Interviewer: The target is a heavy-metal-associated domain-containing protein from Eubacteriales: MPKESAYFDVSNLTDKHDLKKIKKELDTFPGVNSVSVNPARHSVAVDFDSSGVSQTQLCSRLEKLGYQVTASRLEEHVM

The starting binder is an antibody Fv: VH: QVQLLESGAELARPGASVKLSCKASGYTFTNYKMQWVRQRPGQGLEWIGAINPLNGLTRYSQKFKGKATLTADTSSSTASMQLSSLASEDSAVYYCARLHGDEDYWGQGTSVTVSS VL: DIQMTQSPSSLSASLGGKVTITCKANQDIKKGVAWYQHKPGKGPRLLIYYSYIRASGISSRFSGSGSGRDYSFSISNLEPEDAATYYCLQTQTDTLTFGGGTKLEIK

Predicted structure:
């Protein structure tokens, strides 16, 4: 099963309330393996199985929650 | 090098529509949100809206809802803004911009002149 | 629906001096403020983001501070090239807002 990592720069991610909200909302996707939120660096990293969720879906969820995703990238893991 | 190349100047009549384009090069177009800003003569900067080319999601300033429509074509790495129902107050220079962290890139600006 | 009130609208100062520009939001924006320099014929130039972080390559003469609704931007040891219009930009919400701008003249 292909494993991937998505990295999002989220300019309005500022505190641990945001951290808890983002982790909770992204963990609802069946393909998400882990969610790392760093308010100090304004970043979110998601390890996921691409058969269960996509980078686009993760990004759209963040944006619909009111978070500004100013940049993103995808890293594929071949294993 | 990152470059944003905007389309040429537009001259339009009141009530017409124009479509401005912004061709991106030097980076992965879908990785960054694209912003649109205008400056009317003798006025300050105004934010119009933004589009995320990854998913097509748009946001608009309340002032520009119904006036501006943002789109992105990932195959040509081009963001576009359509301005409808043009009026004299829409005469301005329109910029596309990539605003991310400490790295900003701005297009050269497109002049739109609305005259009767 | 964030409003940004920038003060003053214009400012005149002497070489080597210091100026301070302020922006006030109509609600808490959690340091989501950037500061821009804009000169005629050039695109806007990012100076400060997240209230206090200088952009890469920006002189330490430029500084920012503030939290909540009240934000300040200062230029020390003024040079002739600092003549420009300066803007704050609210970046906390999914719709951005510029302040009205401050035109700085150097005498």
């Amino acid at each position: 099963m292909p494993k991937e990592s998505a990295y999002f720069d989220v300019s309005n991610l500022t505190d641990k309330h945001d951290l808890k909200k983002i982790k909770k909302e992204l963990d609802t996707f069946p393909g998400v393996n882990s969610v790392s939120v760093n308010p100090a660096r304004h970043s979110v990293a998601v390890d996921f199985d691409s058969s269960g969720v996509s980078q686009t879906q993760l990004c759209s969820r963040l944006e619909k929650l009111g978070y500004q995703v100013t940049a993103s990238r995808l890293e594929e893991h071949v294993m | 090098q990152v470059q944003l190349l905007e389309s040429g100047a537009e001259l339009a009549r009141p009530g017409a529509s124009v479509k401005l384009s912004c061709k991106a090069s030097g980076y992965t177009f879908t990785n960054y949100k694209m912003q649109w800003v205008r400056q009317r003569p003798g006025q300050g900067l105004e934010w119009i809206g933004a589009i995320n080319p990854l998913n097509g999601l748009t946001r608009y300033s309340q002032k520009f809802k119904g006036k501006a429509t943002l789109t992105a074509d990932t195959s040509s790495s081009t963001a576009s803004m359509q301005l409808s129902s043009l009026a004299s107050e829409d005469s301005a220079v329109y910029y596309c911009a990539r605003l991310h962290g400490d790295e900003d890139y701005w297009g050269q600006g497109t002049s739109v002149t609305v005259s009767s | 629906d964030i409003q940004m009130t920038q003060s003053p609208s214009s400012l005149s100062a002497s070489l080597g001096g210091k100026v301070t520009i302020t922006c006030k939001a109509n609600q808490d924006i959690k340091k989501g403020v950037a500061w821009y320099q804009h000169k005629p014929g050039k695109g806007p130039r990012l100076l400060i983001y997240y209230s206090y972080i200088r952009a890469s390559g920006i002189s330490s003469r430029f500084s920012g501070s503030g939290s909540g609704r009240d934000y300040s931007f200062s230029i020390s040891n003024l040079e002739p090239e600092d003549a420009a219009t300066y803007y704050c930009l609210q970046t906390q919400t999914d719709t951005l807002t510029f302040g009205g701008g401050t035109k700085l003249e150097i005498k």

Where do they meet?

Designer: At a target helix bearing Cys59 and Glu63, the stretch from Gln68 to Ser72, and a patch around Asp9, Asn12 and His42. Every structure and binding change here is computed rather than measured. Binder residues are labelled heavy or light, and numbering is sequential along each chain. Each variant is compared with the reference, the best design so far.

Interviewer: Up, down or flat: binding after heavy Asn31 to Tyr and heavy His100 to Leu?

Designer: Down, in the prediction. Heavy Tyr31 adds contacts with target Arg73 and Leu74, but heavy Leu100 cannot keep histidine's hydrogen bond to target Asp9. Heavy Lys33 also loses its backbone bond to target Thr70. The polar losses may outweigh the gains.

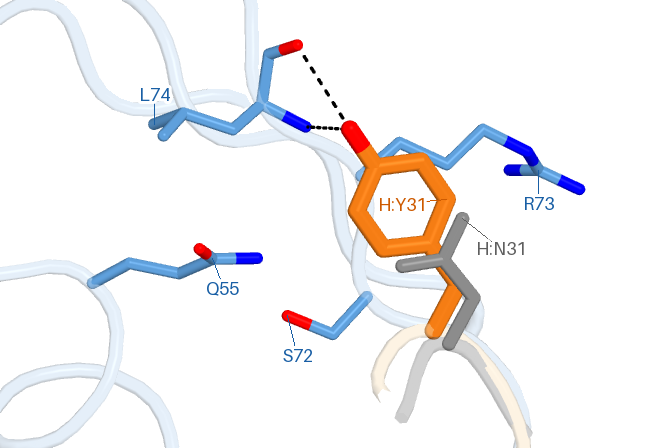
Heavy Asn31 to Tyr near target Ser72, Arg73 and Leu74, with the old side chain gray, the new one orange and the target blue. Here and below, any dashes link polar atoms that lie close in one sampled model; the discussion ignores those that don't recur across predictions.

Interviewer: Your verdict on heavy Tyr32 to Phe, heavy Leu57 to Ser and light Gln92 to Tyr: tighter, looser or the same?

Designer: Much looser, as modelled. The original residues touch target Ala71, Glu63 and Asn12, respectively. The variant cannot be placed reliably, so contacts cannot explain the drop.

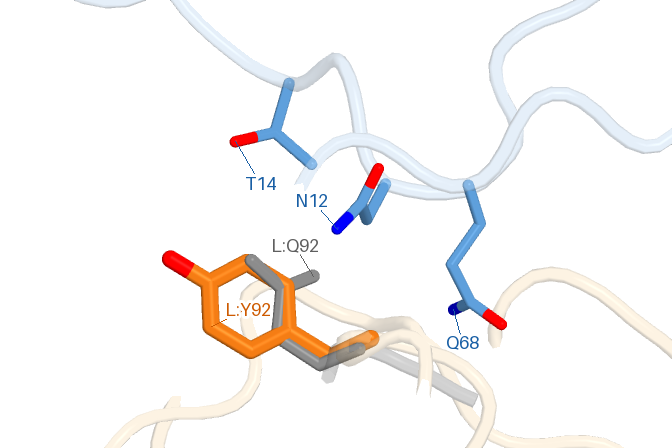
Light Gln92 to Tyr, overlaid on the reference pose near target Asn12, Thr14 and Gln68.

Interviewer: Heavy Asn52 to Phe, heavy His100 to Asn and light Asp94 to Leu: a stronger binder or a weaker one?

Designer: A stronger predicted binder, and all three edits enter the reference. Heavy Phe52 trades a hydrogen bond to target Glu63 for packing against target Cys59, Val69 and Ala71, a nonpolar patch suited to a ring. Heavy Asn100 keeps the bond to target Asp9 and adds one to Thr70. Light Leu94 rests against target Gly66 and Gln68, which aspartate only grazes. Any of these could contribute.

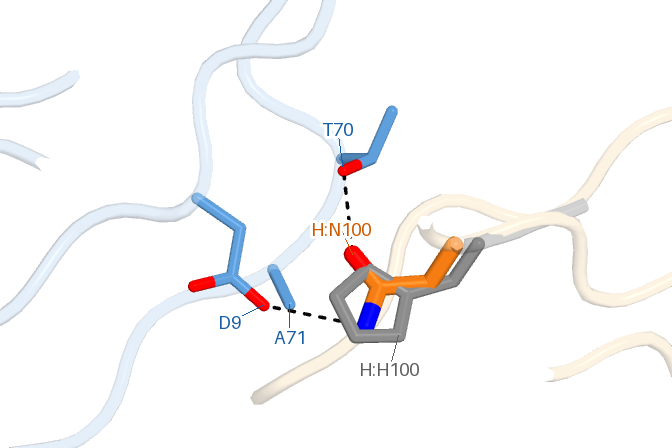
Heavy His100 to Asn beside target Asp9, Thr70 and Ala71.

Interviewer: Do heavy Phe52 to Met and heavy Asn55 to Pro weaken binding?

Designer: Yes, it is predicted to weaken. Of the nonpolar patch, methionine retains only target Ala71. Proline meets target Thr56 but gives up asparagine's hydrogen bonds to target Ser60 and Glu63. A new salt bridge from heavy Arg59 to that glutamate apparently cannot compensate.

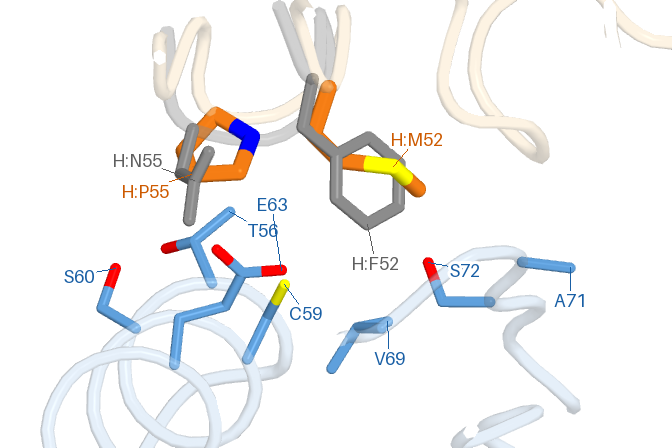
Heavy Phe52 to Met and Asn55 to Pro near target Thr56, Cys59, Glu63 and Ala71.

Interviewer: On this reference, do heavy Tyr32 to Phe, heavy Leu57 to Ser and light Gln92 to Tyr leave binding up, down or flat?

Designer: Far down again in the model, with no dependable placement. Heavy Tyr32 against target Ala71, or light Gln92's backbone bond to target Asn12, may matter, but the cause is unresolved.

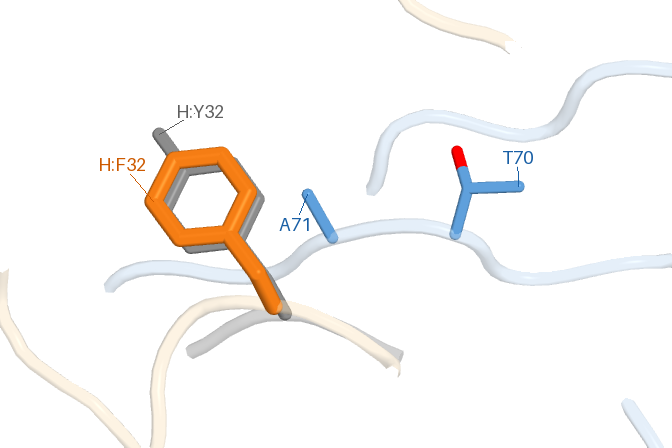
Heavy Tyr32 to Phe, overlaid on the reference pose near target Thr70 and Ala71.

Interviewer: Tighter, looser or the same with heavy Phe52 to Leu, heavy Arg59 to Thr and light Tyr50 to Phe?

Designer: Looser, by prediction. Leucine only brushes the patch that phenylalanine covers, and threonine loses arginine's faint contact with target Glu63. Light Phe50 keeps target His42 and adds Thr14, so the lost heavy-chain packing is a plausible cause.

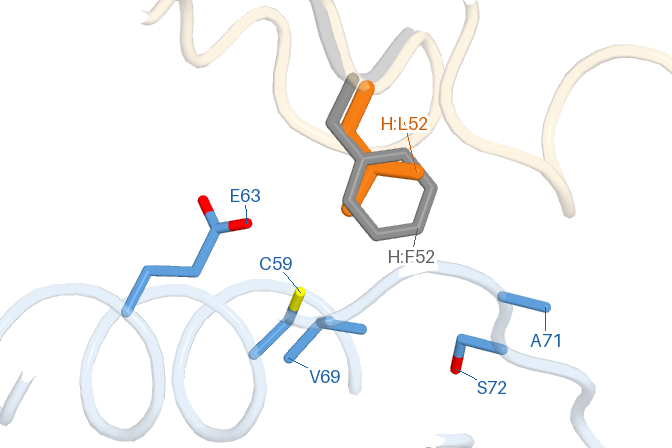
Heavy Phe52 to Leu facing target Cys59, Val69 and Ala71.

Interviewer: Which describes heavy Asn55 to Gly, heavy Leu99 to Phe and heavy Asn100 to Ser: stronger or weaker?

Designer: Weaker, as computed. The smaller residues shed hydrogen bonds at two sites: heavy 55 to target Ser60 and Glu63, and heavy 100 to target Asp9 and Thr70. Heavy Phe99, like leucine, hardly reaches that threonine.

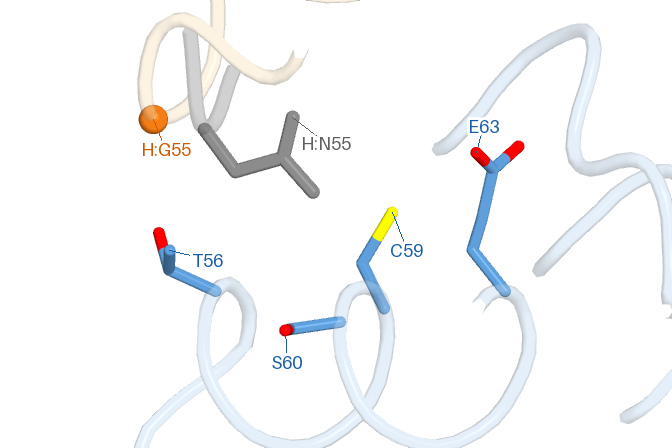
Heavy Asn55 to Gly near target Thr56, Ser60 and Glu63.

Interviewer: Is the binder weaker with heavy Leu54 to Thr, light Thr91 to Ser and light Leu94 to Ile?

Designer: Yes, far weaker in the prediction. In the reference, heavy Leu54 lies against target Gln55 and Cys59, and light Leu94 against target Gly66 and Gln68. Side chains that branch nearer the backbone might fit poorly, but the variant's structure is too uncertain to tell.

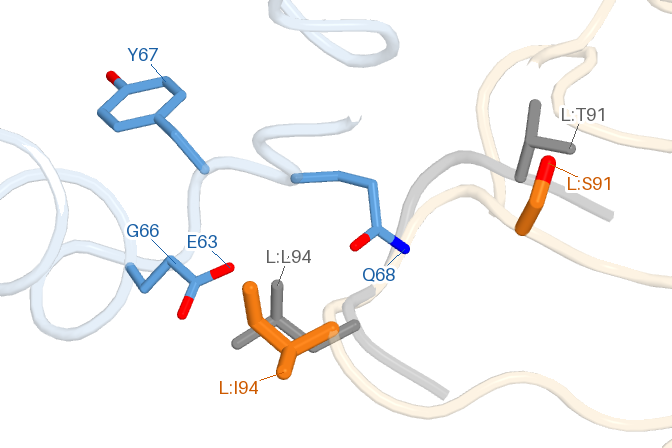
Light Leu94 to Ile and Thr91 to Ser with target Gly66 and Gln68.

Interviewer: Up, down or flat after heavy Asn31 to Gln, heavy Leu99 to Ile and light Leu96 to Phe?

Designer: Predicted binding is sharply down. Both heavy positions keep their contacts, and light Phe96 packs more closely against target Gln68. Heavy Asn55 loses its bond to target Glu63, but that scarcely explains so large a fall.

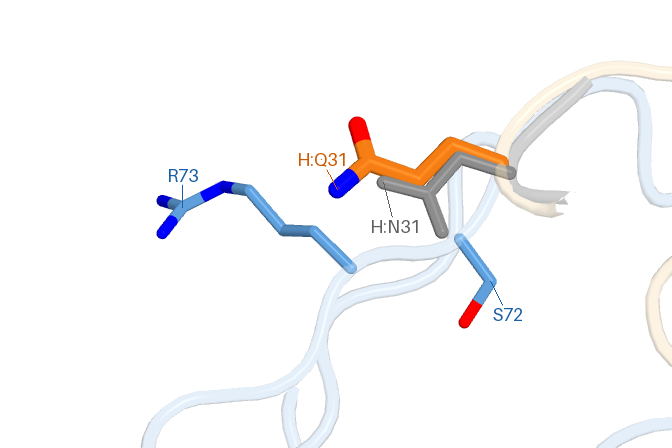
Heavy Asn31 to Gln beside target Ser72 and Arg73.

Interviewer: What is the verdict on heavy Lys33 to Ile and heavy Leu57 to Phe?

Designer: Much looser in the model, with no trustworthy pose. The lysine makes a salt bridge with target Glu63 and hydrogen bonds to target Gln68 and the Val69 backbone. Isoleucine's side chain can do none of that, though added bulk at heavy 57 could also hurt.

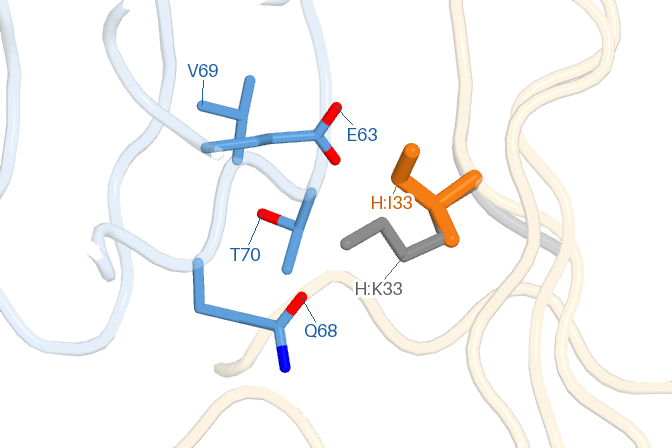
Heavy Lys33 to Ile, overlaid on the reference pose near target Glu63, Gln68 and Val69.

Interviewer: Stronger or weaker with heavy Lys33 to Gln, heavy Asn55 to Thr and light Ser51 to Ala?

Designer: Stronger, as predicted, and all three carry forward. Glutamine keeps lysine's hydrogen bonds without the salt bridge, suggesting the charge is dispensable. Threonine exchanges bonds to target Ser60 and Glu63 for packing against Cys59. Light 51 stays off the target, although neighboring light Tyr50 gains a bond to the target Ser11 backbone.

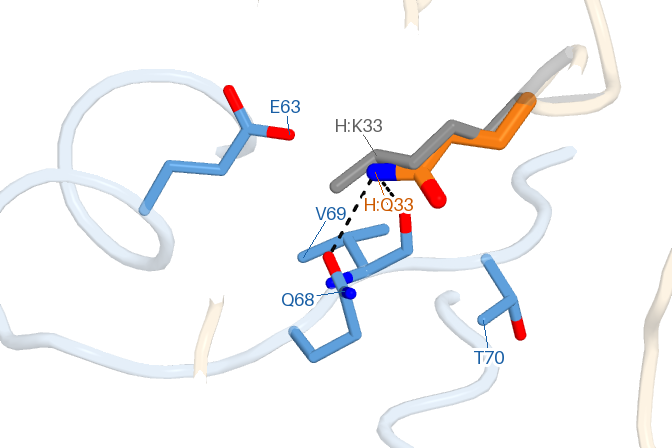
Heavy Lys33 to Gln among target Glu63, Gln68, Val69 and Thr70.

Interviewer: Do heavy Leu57 to Ser and light Gly32 to Ile make a weaker binder?

Designer: No, a stronger one by prediction, and both join the reference. Serine offers target Glu63 a hydrogen bond in place of nonpolar contact, and heavy Thr55 now bonds to it too. Hydroxyls are natural partners for a carboxylate. Isoleucine reaches target Asn12 and Thr14, where glycine makes no lasting contact. Heavy Ser57 also appears in the trio that twice fares badly, so a group's result need not hold for each member.

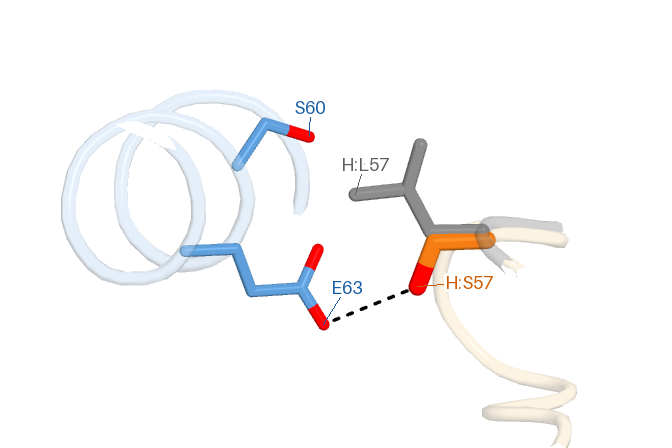
Heavy Leu57 to Ser near target Ser60 and Glu63.

Interviewer: Heavy Phe52 to Gly, light Tyr50 to Arg and light Leu96 to Phe: up, down or flat?

Designer: Far down, as modelled. Glycine abandons target Cys59, Val69 and Ala71. That loss probably outweighs arginine's new hydrogen bond to target His42. Light Phe96 again presses against target Gln68 and may share the blame.

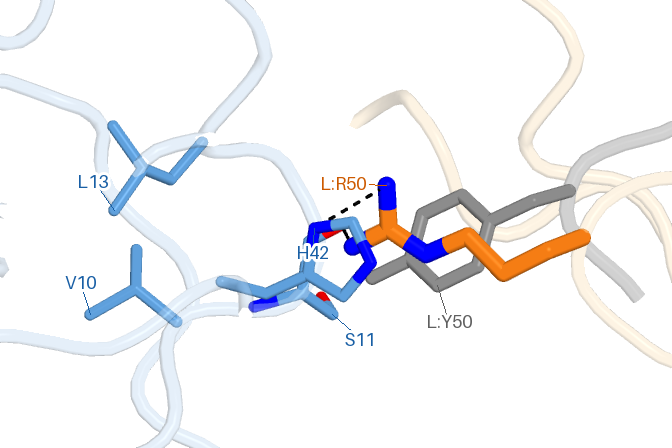
Light Tyr50 to Arg near target Ser11 and His42.

Interviewer: Tighter, looser or the same for heavy Thr55 to Glu, heavy Arg59 to Tyr and light Tyr50 to His?

Designer: Predicted to be much looser. Heavy Glu55 replaces a hydrogen bond to target Glu63 with a nearby negative charge. Repulsion is a likely cause, despite new bonds from heavy Tyr59 to target Glu63 and light His50 to target His42.

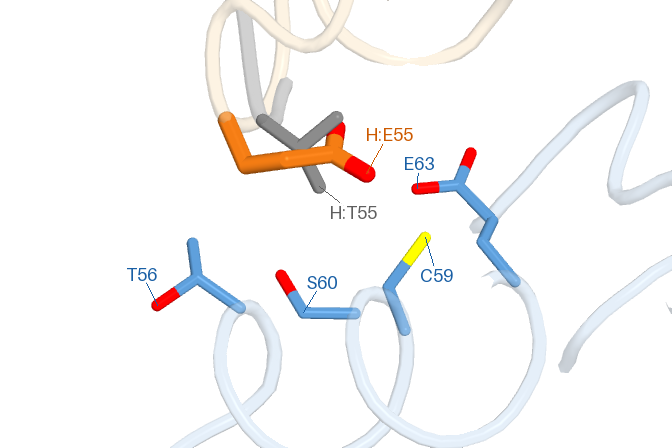
Heavy Thr55 to Glu near target Thr56, Cys59 and Glu63.

Interviewer: Is a variant with heavy Leu54 to Met, heavy Leu99 to Ile and light Thr93 to Glu stronger or weaker?

Designer: Weaker, in the computation. Methionine keeps leucine's contacts and adds target Ser72, while the other two positions remain peripheral. The contacts leave this decline unexplained.

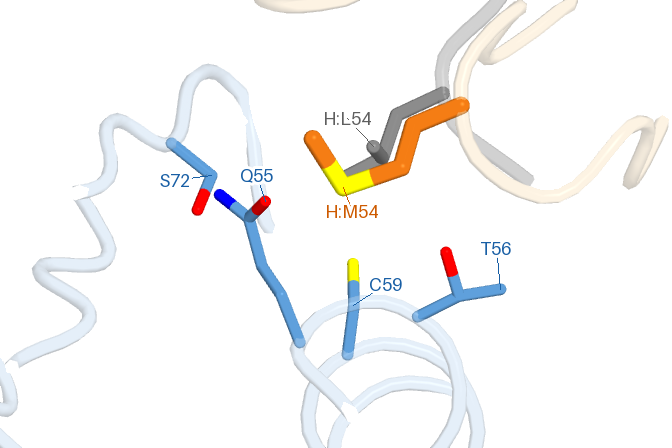
Heavy Leu54 to Met beside target Gln55, Cys59 and Ser72.

Interviewer: Do light Thr91 to Phe and light Leu94 to Trp weaken it?

Designer: No, predicted binding is about unchanged, and the reference stays. Light Phe91 gains packing against target Ser11 and a backbone bond to Gln68. Light Trp94 shifts from target Gln68 to Glu63. Elsewhere, light Lys30 gains salt bridges while heavy Gln33 loses its bond to target Gln68, so gains and losses may cancel.

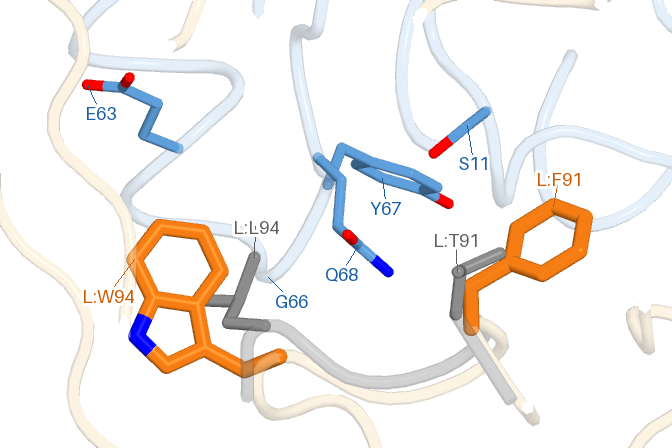
Light Leu94 to Trp and Thr91 to Phe with target Ser11, Glu63, Gly66 and Gln68.

Interviewer: Up, down or flat with heavy Phe52 to Met and light Ile32 to Tyr?

Designer: Down, by prediction. Tyrosine adds hydrogen bonds to target His42 and the Leu13 backbone, but light Tyr50 loses its hold on target Ser11. Methionine keeps only target Cys59, again suggesting it covers the patch less well than the ring.

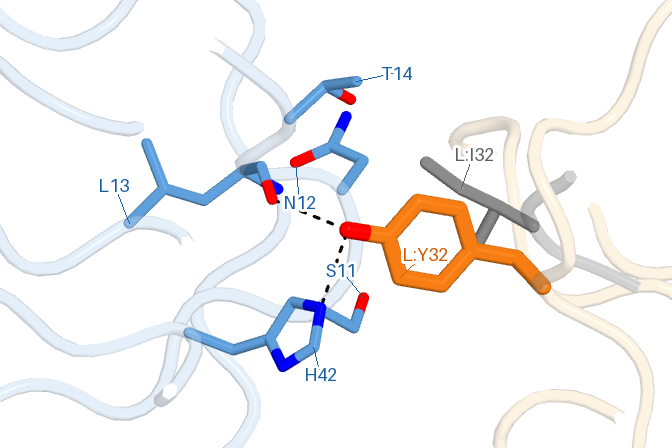
Light Ile32 to Tyr near target Ser11, Asn12, Leu13 and His42.

Interviewer: And the verdict on heavy Phe52 to Val and light Leu94 to Arg?

Designer: Looser, as modelled. Valine touches target Glu63 instead of the nonpolar patch. Arginine bonds to that glutamate's backbone but releases target Gln68, and heavy Gln33 loses its bonds to target Gln68 and Val69. Either edit could be responsible.

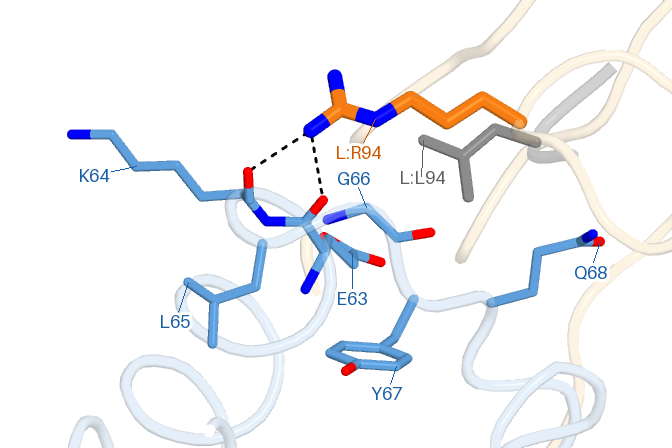
Light Leu94 to Arg near target Glu63, Gly66 and Gln68.

Interviewer: Which design is best overall?

Designer: The one combining heavy Lys33 to Gln, Asn52 to Phe, Asn55 to Thr, Leu57 to Ser and His100 to Asn with light Gly32 to Ile, Ser51 to Ala and Asp94 to Leu. Its interface is confidently modelled, and its predicted binding is far better than the start's: VH: QVQLLESGAELARPGASVKLSCKASGYTFTNYQMQWVRQRPGQGLEWIGAIFPLTGSTRYSQKFKGKATLTADTSSSTASMQLSSLASEDSAVYYCARLNGDEDYWGQGTSVTVSS VL: DIQMTQSPSSLSASLGGKVTITCKANQDIKKIVAWYQHKPGKGPRLLIYYAYIRASGISSRFSGSGSGRDYSFSISNLEPEDAATYYCLQTQTLTLTFGGGTKLEIK

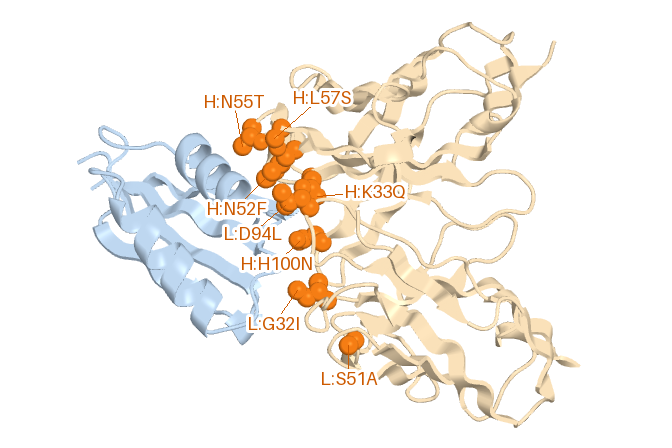
The final complex, with the target pale blue, the binder pale orange and side chains that differ from the start as orange spheres.

Interviewer: What does this target want from a binder?

Designer: The edits come in groups, so individual preferences are inferred. The predictions favor phenylalanine at heavy 52 over target Cys59, Val69 and Ala71, with heavy Leu54 alongside. They favor neutral hydrogen bonders around it: heavy Gln33 for target Gln68 to Thr70, heavy Asn100 for target Asp9 and Thr70, and small hydroxyl side chains at heavy 55 and 57 for target Glu63. Light Ile32, Tyr50 and Leu94 extend the packing across the target's loops.

They disfavor removing the ring at heavy 52, putting nonpolar side chains at heavy 33 or 100, and placing an acid beside target Glu63. Extra contacts elsewhere do not appear to repay the loss of that central packing and its surrounding hydrogen bonds.